Review of an antibody Fv against an Mrr restriction endonuclease domain

The target is a type IV restriction endonuclease Mrr domain-containing protein from Eubacteriales: MYQFIRRLCTLYYLHMTMKRIDKLSGRAFERYLTIQFRHLGYRVKLTSYSHDYGADLVLRKWGKKTVVQAKRYERNVGIAAVQEVVGSIAYYKADNAMVVTNSNFTKSARNLAHRNEVELWGRKEIQKKFHIK

The starting design is an antibody Fv: VH: DVQLQESGPSLVKPSQTLSLTCSVTGDSISNGFWSWIRKFPGNRLEYMGYVSGRGSTYYNPSLKSRISITRDTSKNQYYLDLNSVTTEDTATYYCANERGDYWGQGTLVTVSA VL: DIVLTQSPATLSVTPGNSVSLSCRASQSIRSVLHWYQQKSHESPRLLIKYADTRESGIPSRFRGRGRGTRFRLSINSVETEDFGMYFCQQSKRYPLTFGGGTKLEIK

Here is the predicted structure of the unmutated complex.
Amino acid sequence: MYQFIRRLCTLYYLHMTMKRIDKLSGRAFERYLTIQFRHLGYRVKLTSYSHDYGADLVLRKWGKKTVVQAKRYERNVGIAAVQEVVGSIAYYKADNAMVVTNSNFTKSARNLAHRNEVELWGRKEIQKKFHIK
Amino acid sequence: DVQLQESGPSLVKPSQTLSLTCSVTGDSISNGFWSWIRKFPGNRLEYMGYVSGRGSTYYNPSLKSRISITRDTSKNQYYLDLNSVTTEDTATYYCANERGDYWGQGTLVTVSA
Amino acid sequence: DIVLTQSPATLSVTPGNSVSLSCRASQSIRSVLHWYQQKSHESPRLLIKYADTRESGIPSRFRGRGRGTRFRLSINSVETEDFGMYFCQQSKRYPLTFGGGTKLEIK
Repeated sequence: MYQFIRRLCTLYYLHMTMKRIDKLSGRAFERYLTIQFRHLGYRVKLTSYSHDYGADLVLRKWGKKTVVQAKRYERNVGIAAVQEVVGSIAYYKADNAMVVTNSNFTKSARNLAHRNEVELWGRKEIQKKFHIK
Repeated sequence: DVQLQESGPSLVKPSQTLSLTCSVTGDSISNGFWSWIRKFPGNRLEYMGYVSGRGSTYYNPSLKSRISITRDTSKNQYYLDLNSVTTEDTATYYCANERGDYWGQGTLVTVSA
Repeated sequence: DIVLTQSPATLSVTPGNSVSLSCRASQSIRSVLHWYQQKSHESPRLLIKYADTRESGIPSRFRGRGRGTRFRLSINSVETEDFGMYFCQQSKRYPLTFGGGTKLEIK
């Protein structure tokens, strides 16, 4: 029973439209990303988000650890999200860092990400990577 | 308005434990990372470690097992204990949040017989 | 540990002139380098985070730049209140480490 229901929930999340994703709560967006990254072959841990240096997700694949900030926003993601994920690198001993959003990024966020080798997945990137219609 | 203030003895004898308190006002220590940093004579700064609001810790390996950092969320305070001090532990001790935007005033601790 | 080497150790300058302070890391720290000012009998004051982002209330005459292993802090038209110690600090890897400092003094 639990395994069957969990498979149905996974299929629901994997086939979400962008319109539905835009209406997710921040917490539901993190769960959505967990399912999508697991589908891409990552081991995924959700983190507690009560600290200044928090990452929302920790991904592992091929012996590499990636810290992720997840932002479900109506507006462009600013520099603060990039600062948060970069600031978490030391705490999690991460190899890589990224910010994932249903929206886009400000120029200052893109500049800081470039200088810190932070991967940015905005709206178009997640549509392509997750095969969203 | 976040403020941090160190308190504790200014003189400690060798082999004793140096114990300091950081009192935090204007924010709860239940959130964030709370650090101790010291400045030696000659202007060398050393990061000592942190305690998080949830109680996780990190200690600089240079201090090995001599250091303990704890907190009391009900008093909104966190603490430094440094065991087995020598004269080389004479320094000004600061509490600060991990981001470094709030620092205490600093307290000089002298280790002398 | 990541070693931060600051140069010069001392800079003598007449108010109104501009200066540049150097910080070099023993390995790449991306741009996870922060600058502090410390005046006599005061606590360190955070000036710049992530190599180039000024903290709130910091005058625009303070400018940071760099990435990887080489970083600079520039102060255009030094004012009398700018004299004191300047430290760089990295937070790319624990333990967090500080540079040895540059003393900015009146010429």

HC and LC mark the heavy and light chains, each numbered sequentially. Structures and binding effects alike come from computational prediction, not measurement.

The Fv starts across a largely helical surface. HC F33, Y50 and E98 gather around target Y53 and Y91, while LC V32, Y50, K92 and Y94 cover the helix spanning target Q83 to Y91. LC R30, S31 and D52 make polar contacts around target D95, R115 and N116.

Mutant 1. HC R99D reverses the charge of a CDR-H3 residue with no stable target contact. Predicted affinity decreases sharply, and the complex cannot be modelled reliably. Contacts do not explain this; the arginine may support the loop or complement nearby acidic target residues.

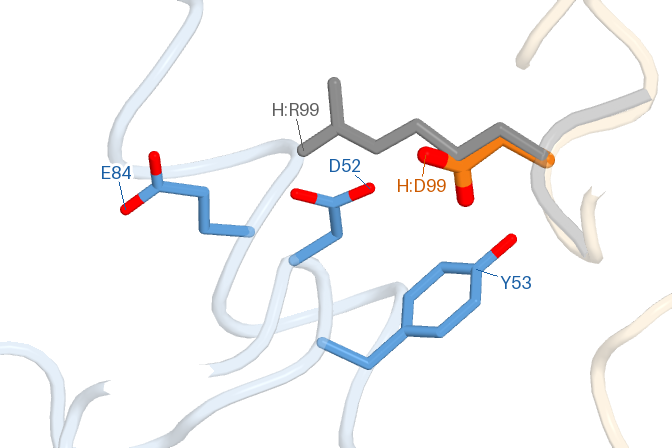
HC R99D overlaid on the lead's pose near target D52, Y53 and E84, with the old side chain gray, the new one orange and the target blue. Dashes in these pictures mark polar contacts in a single prediction; the description keeps to bonds found in a majority of the models.

Mutant 2. HC F33M, HC S52A and LC S31T come together. HC F33 rests against target Y53 and Y91, HC S52 makes no lasting contact, and the LC S31 backbone hydrogen-bonds to target N116. The mutant ranks lower. HC A52 meets target D52 and LC T31 contacts target R115 and N116, but HC M33 leaves both tyrosines. LC Y50 also loses its bond to target R115, and LC Y94 its contact with target Y91. Poorer coverage of the tyrosines may outweigh the gains.

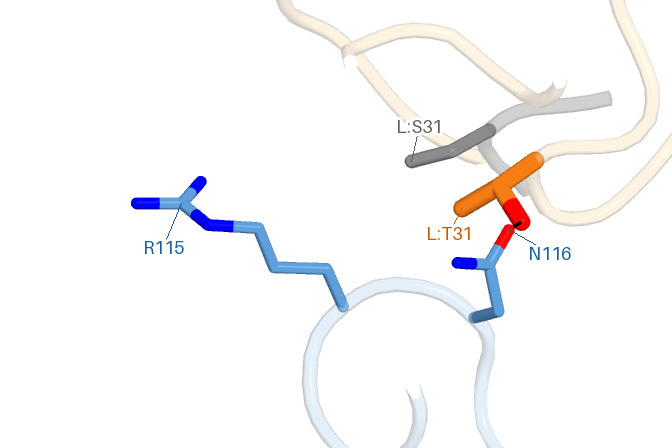
LC S31T beside target R115 and N116.

Mutant 3. HC R99I replaces the same non-contacting arginine, and LC Y94S removes a ring lying against target A90 and Y91. This is expected to be a much weaker binder, with no dependable placement. Serine probably covers that patch poorly, though losing HC R99 could be enough.

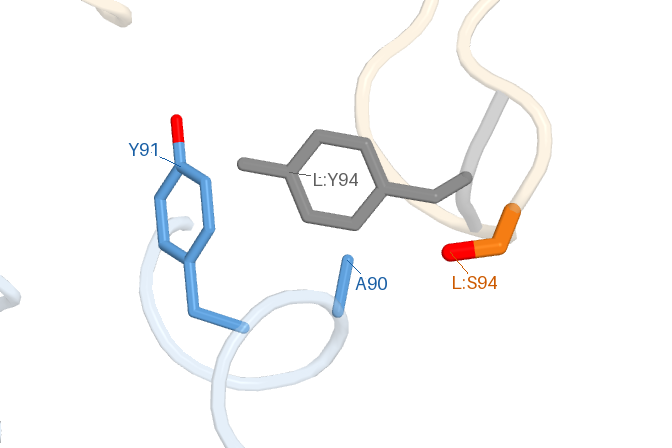
LC Y94S with target A90 and Y91.

Mutant 4. HC Y50G removes a ring touching target Y91, while LC S31Q lengthens the residue bonded to target N116. Predicted affinity is far lower and the binding mode uncertain. A cavity at the first site or crowding at the second could be responsible.

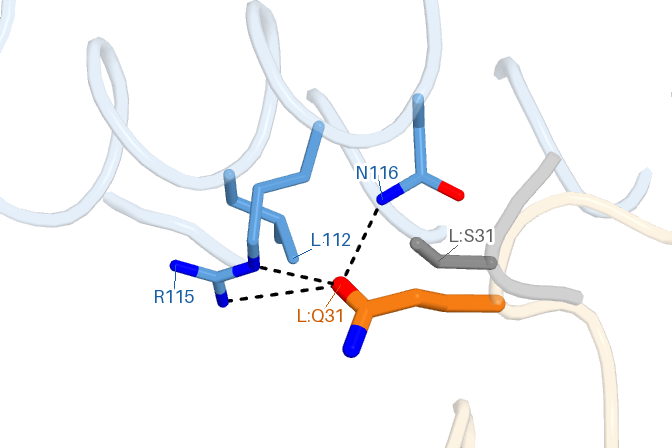
LC S31Q near target L112, R115 and N116.

Mutant 5. HC F33M, at the two target tyrosines, joins HC S56L and LC R30V. HC S56 only grazes target Y91, whereas LC R30 hydrogen-bonds to the backbone of target D95 and N116. The mutant ranks far lower and finds no convincing position. Valine's side chain cannot make those bonds, a plausible cause among three changes.

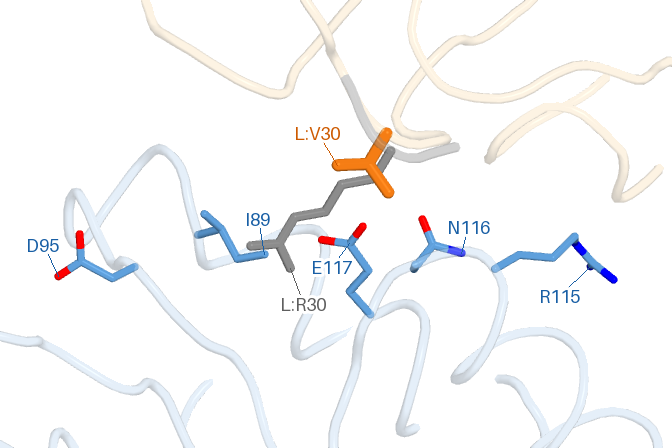
LC R30V near target I89, D95, R115, N116 and E117.

Mutant 6. The replacements are HC G32D, LC K92R and LC Y94L. The glycine has no regular contact, the lysine lies against target I89, and the tyrosine covers target A90 and Y91. Predicted affinity decreases steeply, leaving the pose unresolved. Replacing glycine may strain CDR-H1, but the effects cannot be separated.

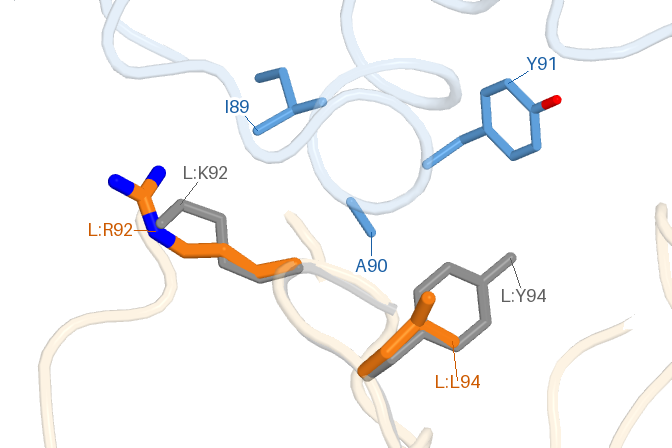
LC Y94L and K92R overlaid on the lead's pose near target I89, A90 and Y91.

Mutant 7. LC S31K alone alters the residue whose backbone bonds to target N116. A much weaker binder is expected, and no reliable complex emerges. Lysine is probably too long here, and it brings positive charge close to target R115.

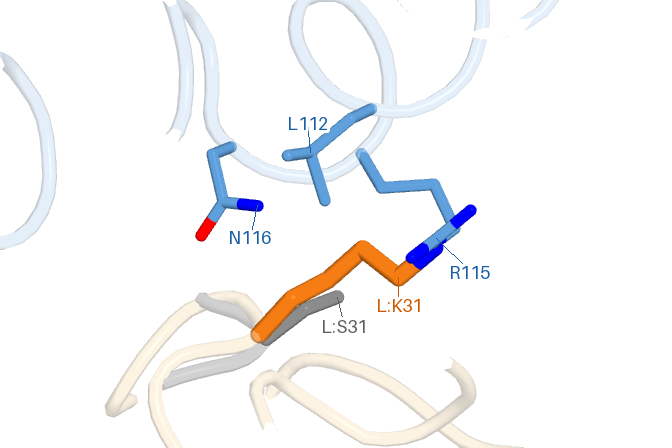
LC S31K overlaid on the lead's pose near target L112, R115 and N116.

Mutant 8. LC V32I enlarges a contact with target V86, and LC T53L replaces a threonine that just brushes target I79 and Q83. Predicted affinity increases, making this the current lead. LC I32 stays on target V86, and LC L53 now lies against target I79 and L112. More buried hydrophobic surface is the likely reason, though neither replacement is tested alone.

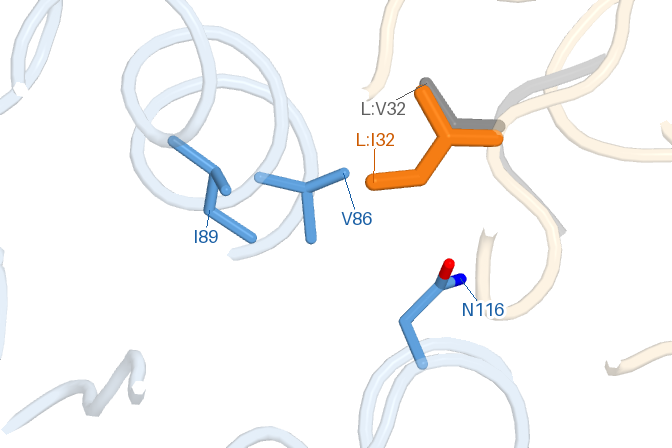
LC V32I with target V86, I89 and N116.

Mutant 9. LC S31A removes the hydroxyl from a serine that now touches target R115 while bonding to target N116. The mutant ranks higher and becomes the current lead. Alanine keeps both interactions, since the bond uses its backbone. Elsewhere, HC S52 gains a hydrogen bond to target D52 and HC R54 settles against that residue. A small nonpolar side chain may let the whole Fv seat better.

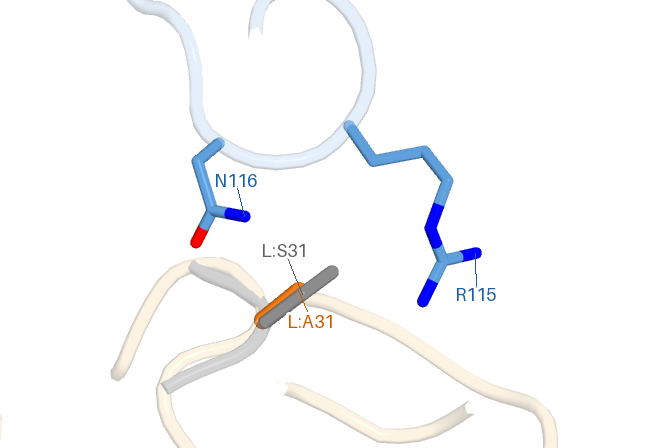
LC S31A beside target R115 and N116.

Mutant 10. LC R30N shortens the arginine, which now bonds to the backbone of target D95, N116 and E117, and LC K92D puts an acid at the contact with target I89. Predicted affinity is much lower, with no trustworthy pose. Asparagine probably lacks the reach, and aspartate is a poor partner for isoleucine.

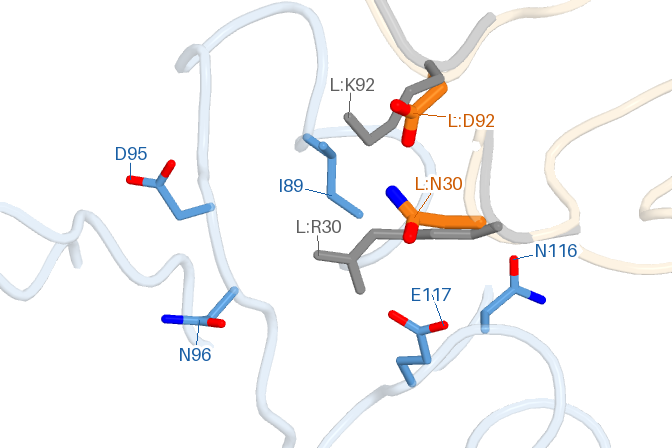
LC R30N and K92D overlaid on the lead's pose near target I89, D95, N96, N116 and E117.

Mutant 11. LC K92Y changes the same contact with target I89, and LC L96F enlarges a residue with no persistent contact. The result is expected to be a stronger binder, and both are carried forward. LC Y92 lies against target I89 and LC F96 skims target A90, although LC R30 gives up target I89 and its backbone bond to target E117. The rings plausibly suit this nonpolar helix face better.

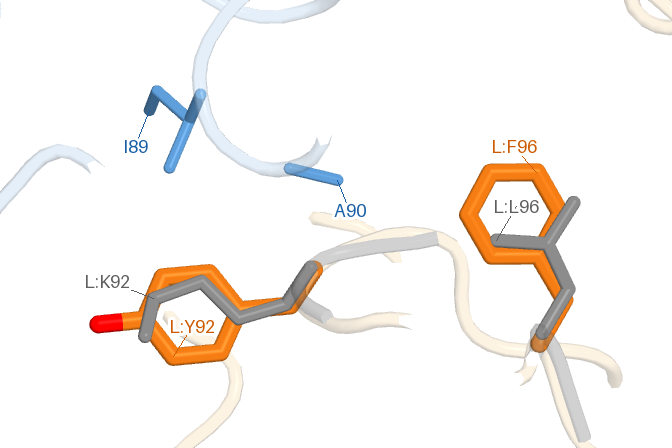
LC K92Y and L96F with target I89 and A90.

Mutant 12. HC N31S, HC F33V and LC Y94L are combined. The asparagine sits clear of the target, the phenylalanine touches target D52, Y53 and Y91, and the tyrosine now touches only target A90. Predicted affinity is higher, and this becomes the current lead. HC S31 stays clear, HC V33 retains both tyrosines, and LC L94 reaches target A90 and Y91. HC Y50 gains a hydrogen bond to target Y53 as HC E98 loses one, and the HC R54 backbone bonds to target D52. Smaller hydrophobic residues may allow a closer fit, and LC Y94L, also in mutant 6, is evidently acceptable in this setting.

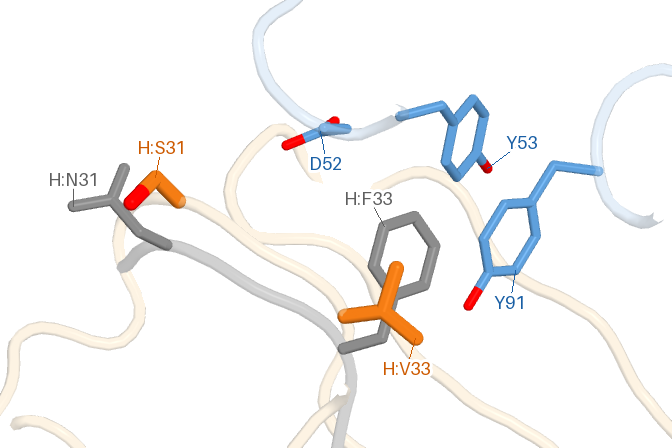
HC F33V and N31S near target D52, Y53 and Y91.

Mutant 13. HC G53R adds bulk where glycine grazes target D52, LC L94V shortens the contact with target A90 and Y91, and LC R30E reverses a charge now paired with target E117. The mutant ranks far lower and cannot be placed with confidence. Glutamate would likely repel target E117 and forfeit the arginine's backbone bonds, though the other replacements may contribute.

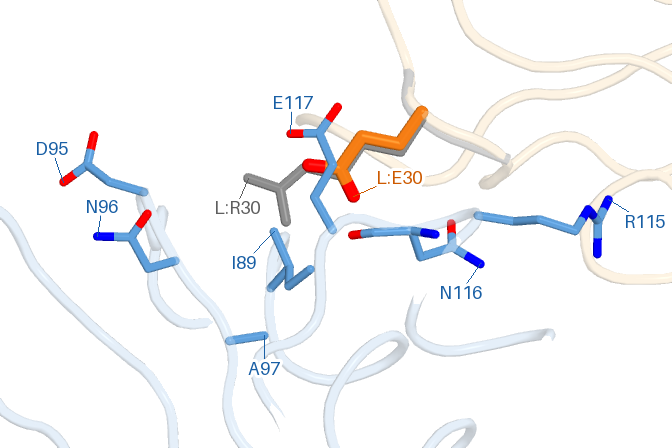
LC R30E overlaid on the lead's pose near target I89, D95, N96, A97, R115, N116 and E117.

Mutant 14. HC Y50W enlarges the ring against target Y53 and Y91, and LC S91N replaces a serine lightly touching target A90. Predicted affinity decreases. Both new residues preserve their contacts, while HC E98 gains target Y91 and LC Y50 a backbone bond to target Q83. However, HC V33 and LC L94 lose target Y91, and HC R54 loses its bond to target D52. Added bulk may be displacing neighbours.

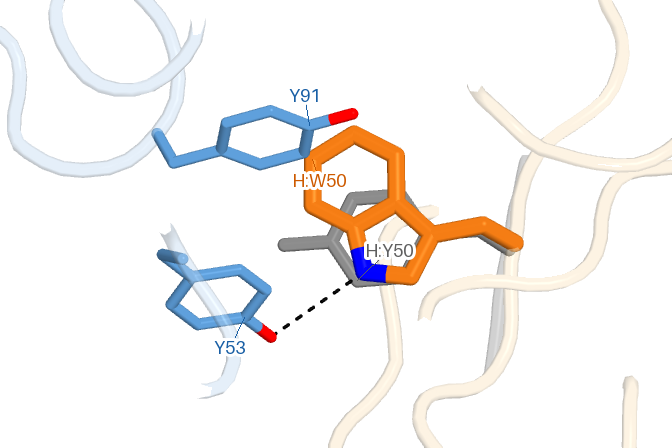
HC Y50W with target Y53 and Y91.

Mutant 15. LC D52Y replaces the aspartate in a salt bridge with target R115. Predicted affinity is about the same, so the current lead stays. Tyrosine hydrogen-bonds to target N111 and the L112 backbone and lies against target L112 and R115, apparently offsetting the lost charge pair.

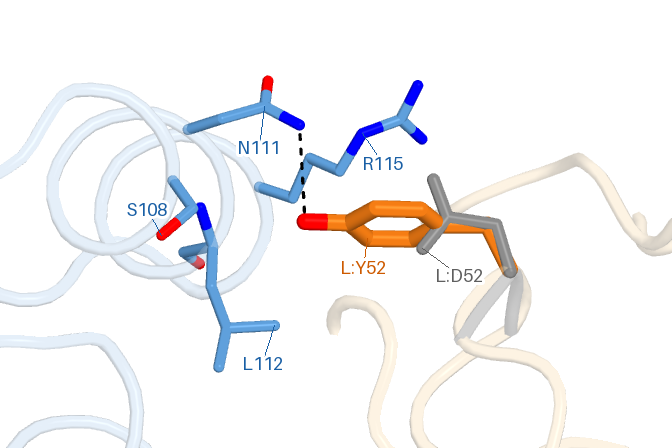
LC D52Y near target S108, N111, L112 and R115.

The best design is mutant 12, which ranks far above the start and has a confidently predicted interface. It carries HC N31S and F33V with LC S31A, V32I, T53L, K92Y, Y94L and L96F: VH: DVQLQESGPSLVKPSQTLSLTCSVTGDSISSGVWSWIRKFPGNRLEYMGYVSGRGSTYYNPSLKSRISITRDTSKNQYYLDLNSVTTEDTATYYCANERGDYWGQGTLVTVSA VL: DIVLTQSPATLSVTPGNSVSLSCRASQSIRAILHWYQQKSHESPRLLIKYADLRESGIPSRFRGRGRGTRFRLSINSVETEDFGMYFCQQSYRLPFTFGGGTKLEIK

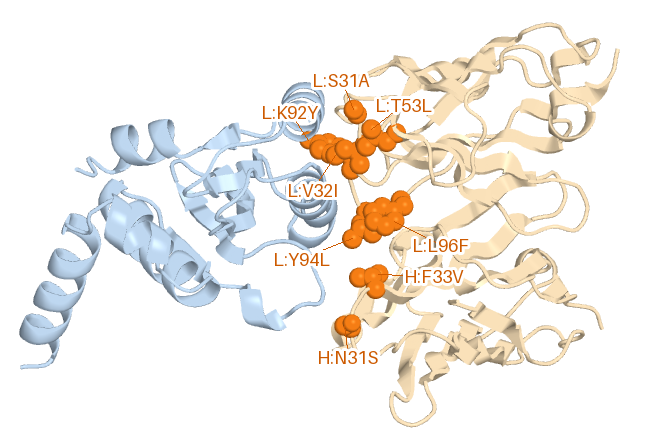
The final complex, with the target pale blue, the binder pale orange and side chains changed from the start as orange spheres.

The predictions favor hydrophobic coverage of target I79, V86, I89, A90, Y91 and L112, supplied by aliphatic residues at LC 32, 53 and 94 and rings at LC 50, 92 and 96. Target Y53 and Y91 suit valine at HC 33 with tyrosine at HC 50, while HC S52 and R54 bond to target D52. Several of these preferences rest on combined replacements.

At the polar edge, they favor arginine at LC 30, reaching target D95, N116 and E117, and alanine at LC 31. Either aspartate or tyrosine at LC 52 serves target R115. They disfavor long side chains at LC 31, especially lysine, and replacing HC R99 despite its lack of steady contact. Every mutant that replaces LC R30 or HC Y50 also ranks lower, although always with other changes present.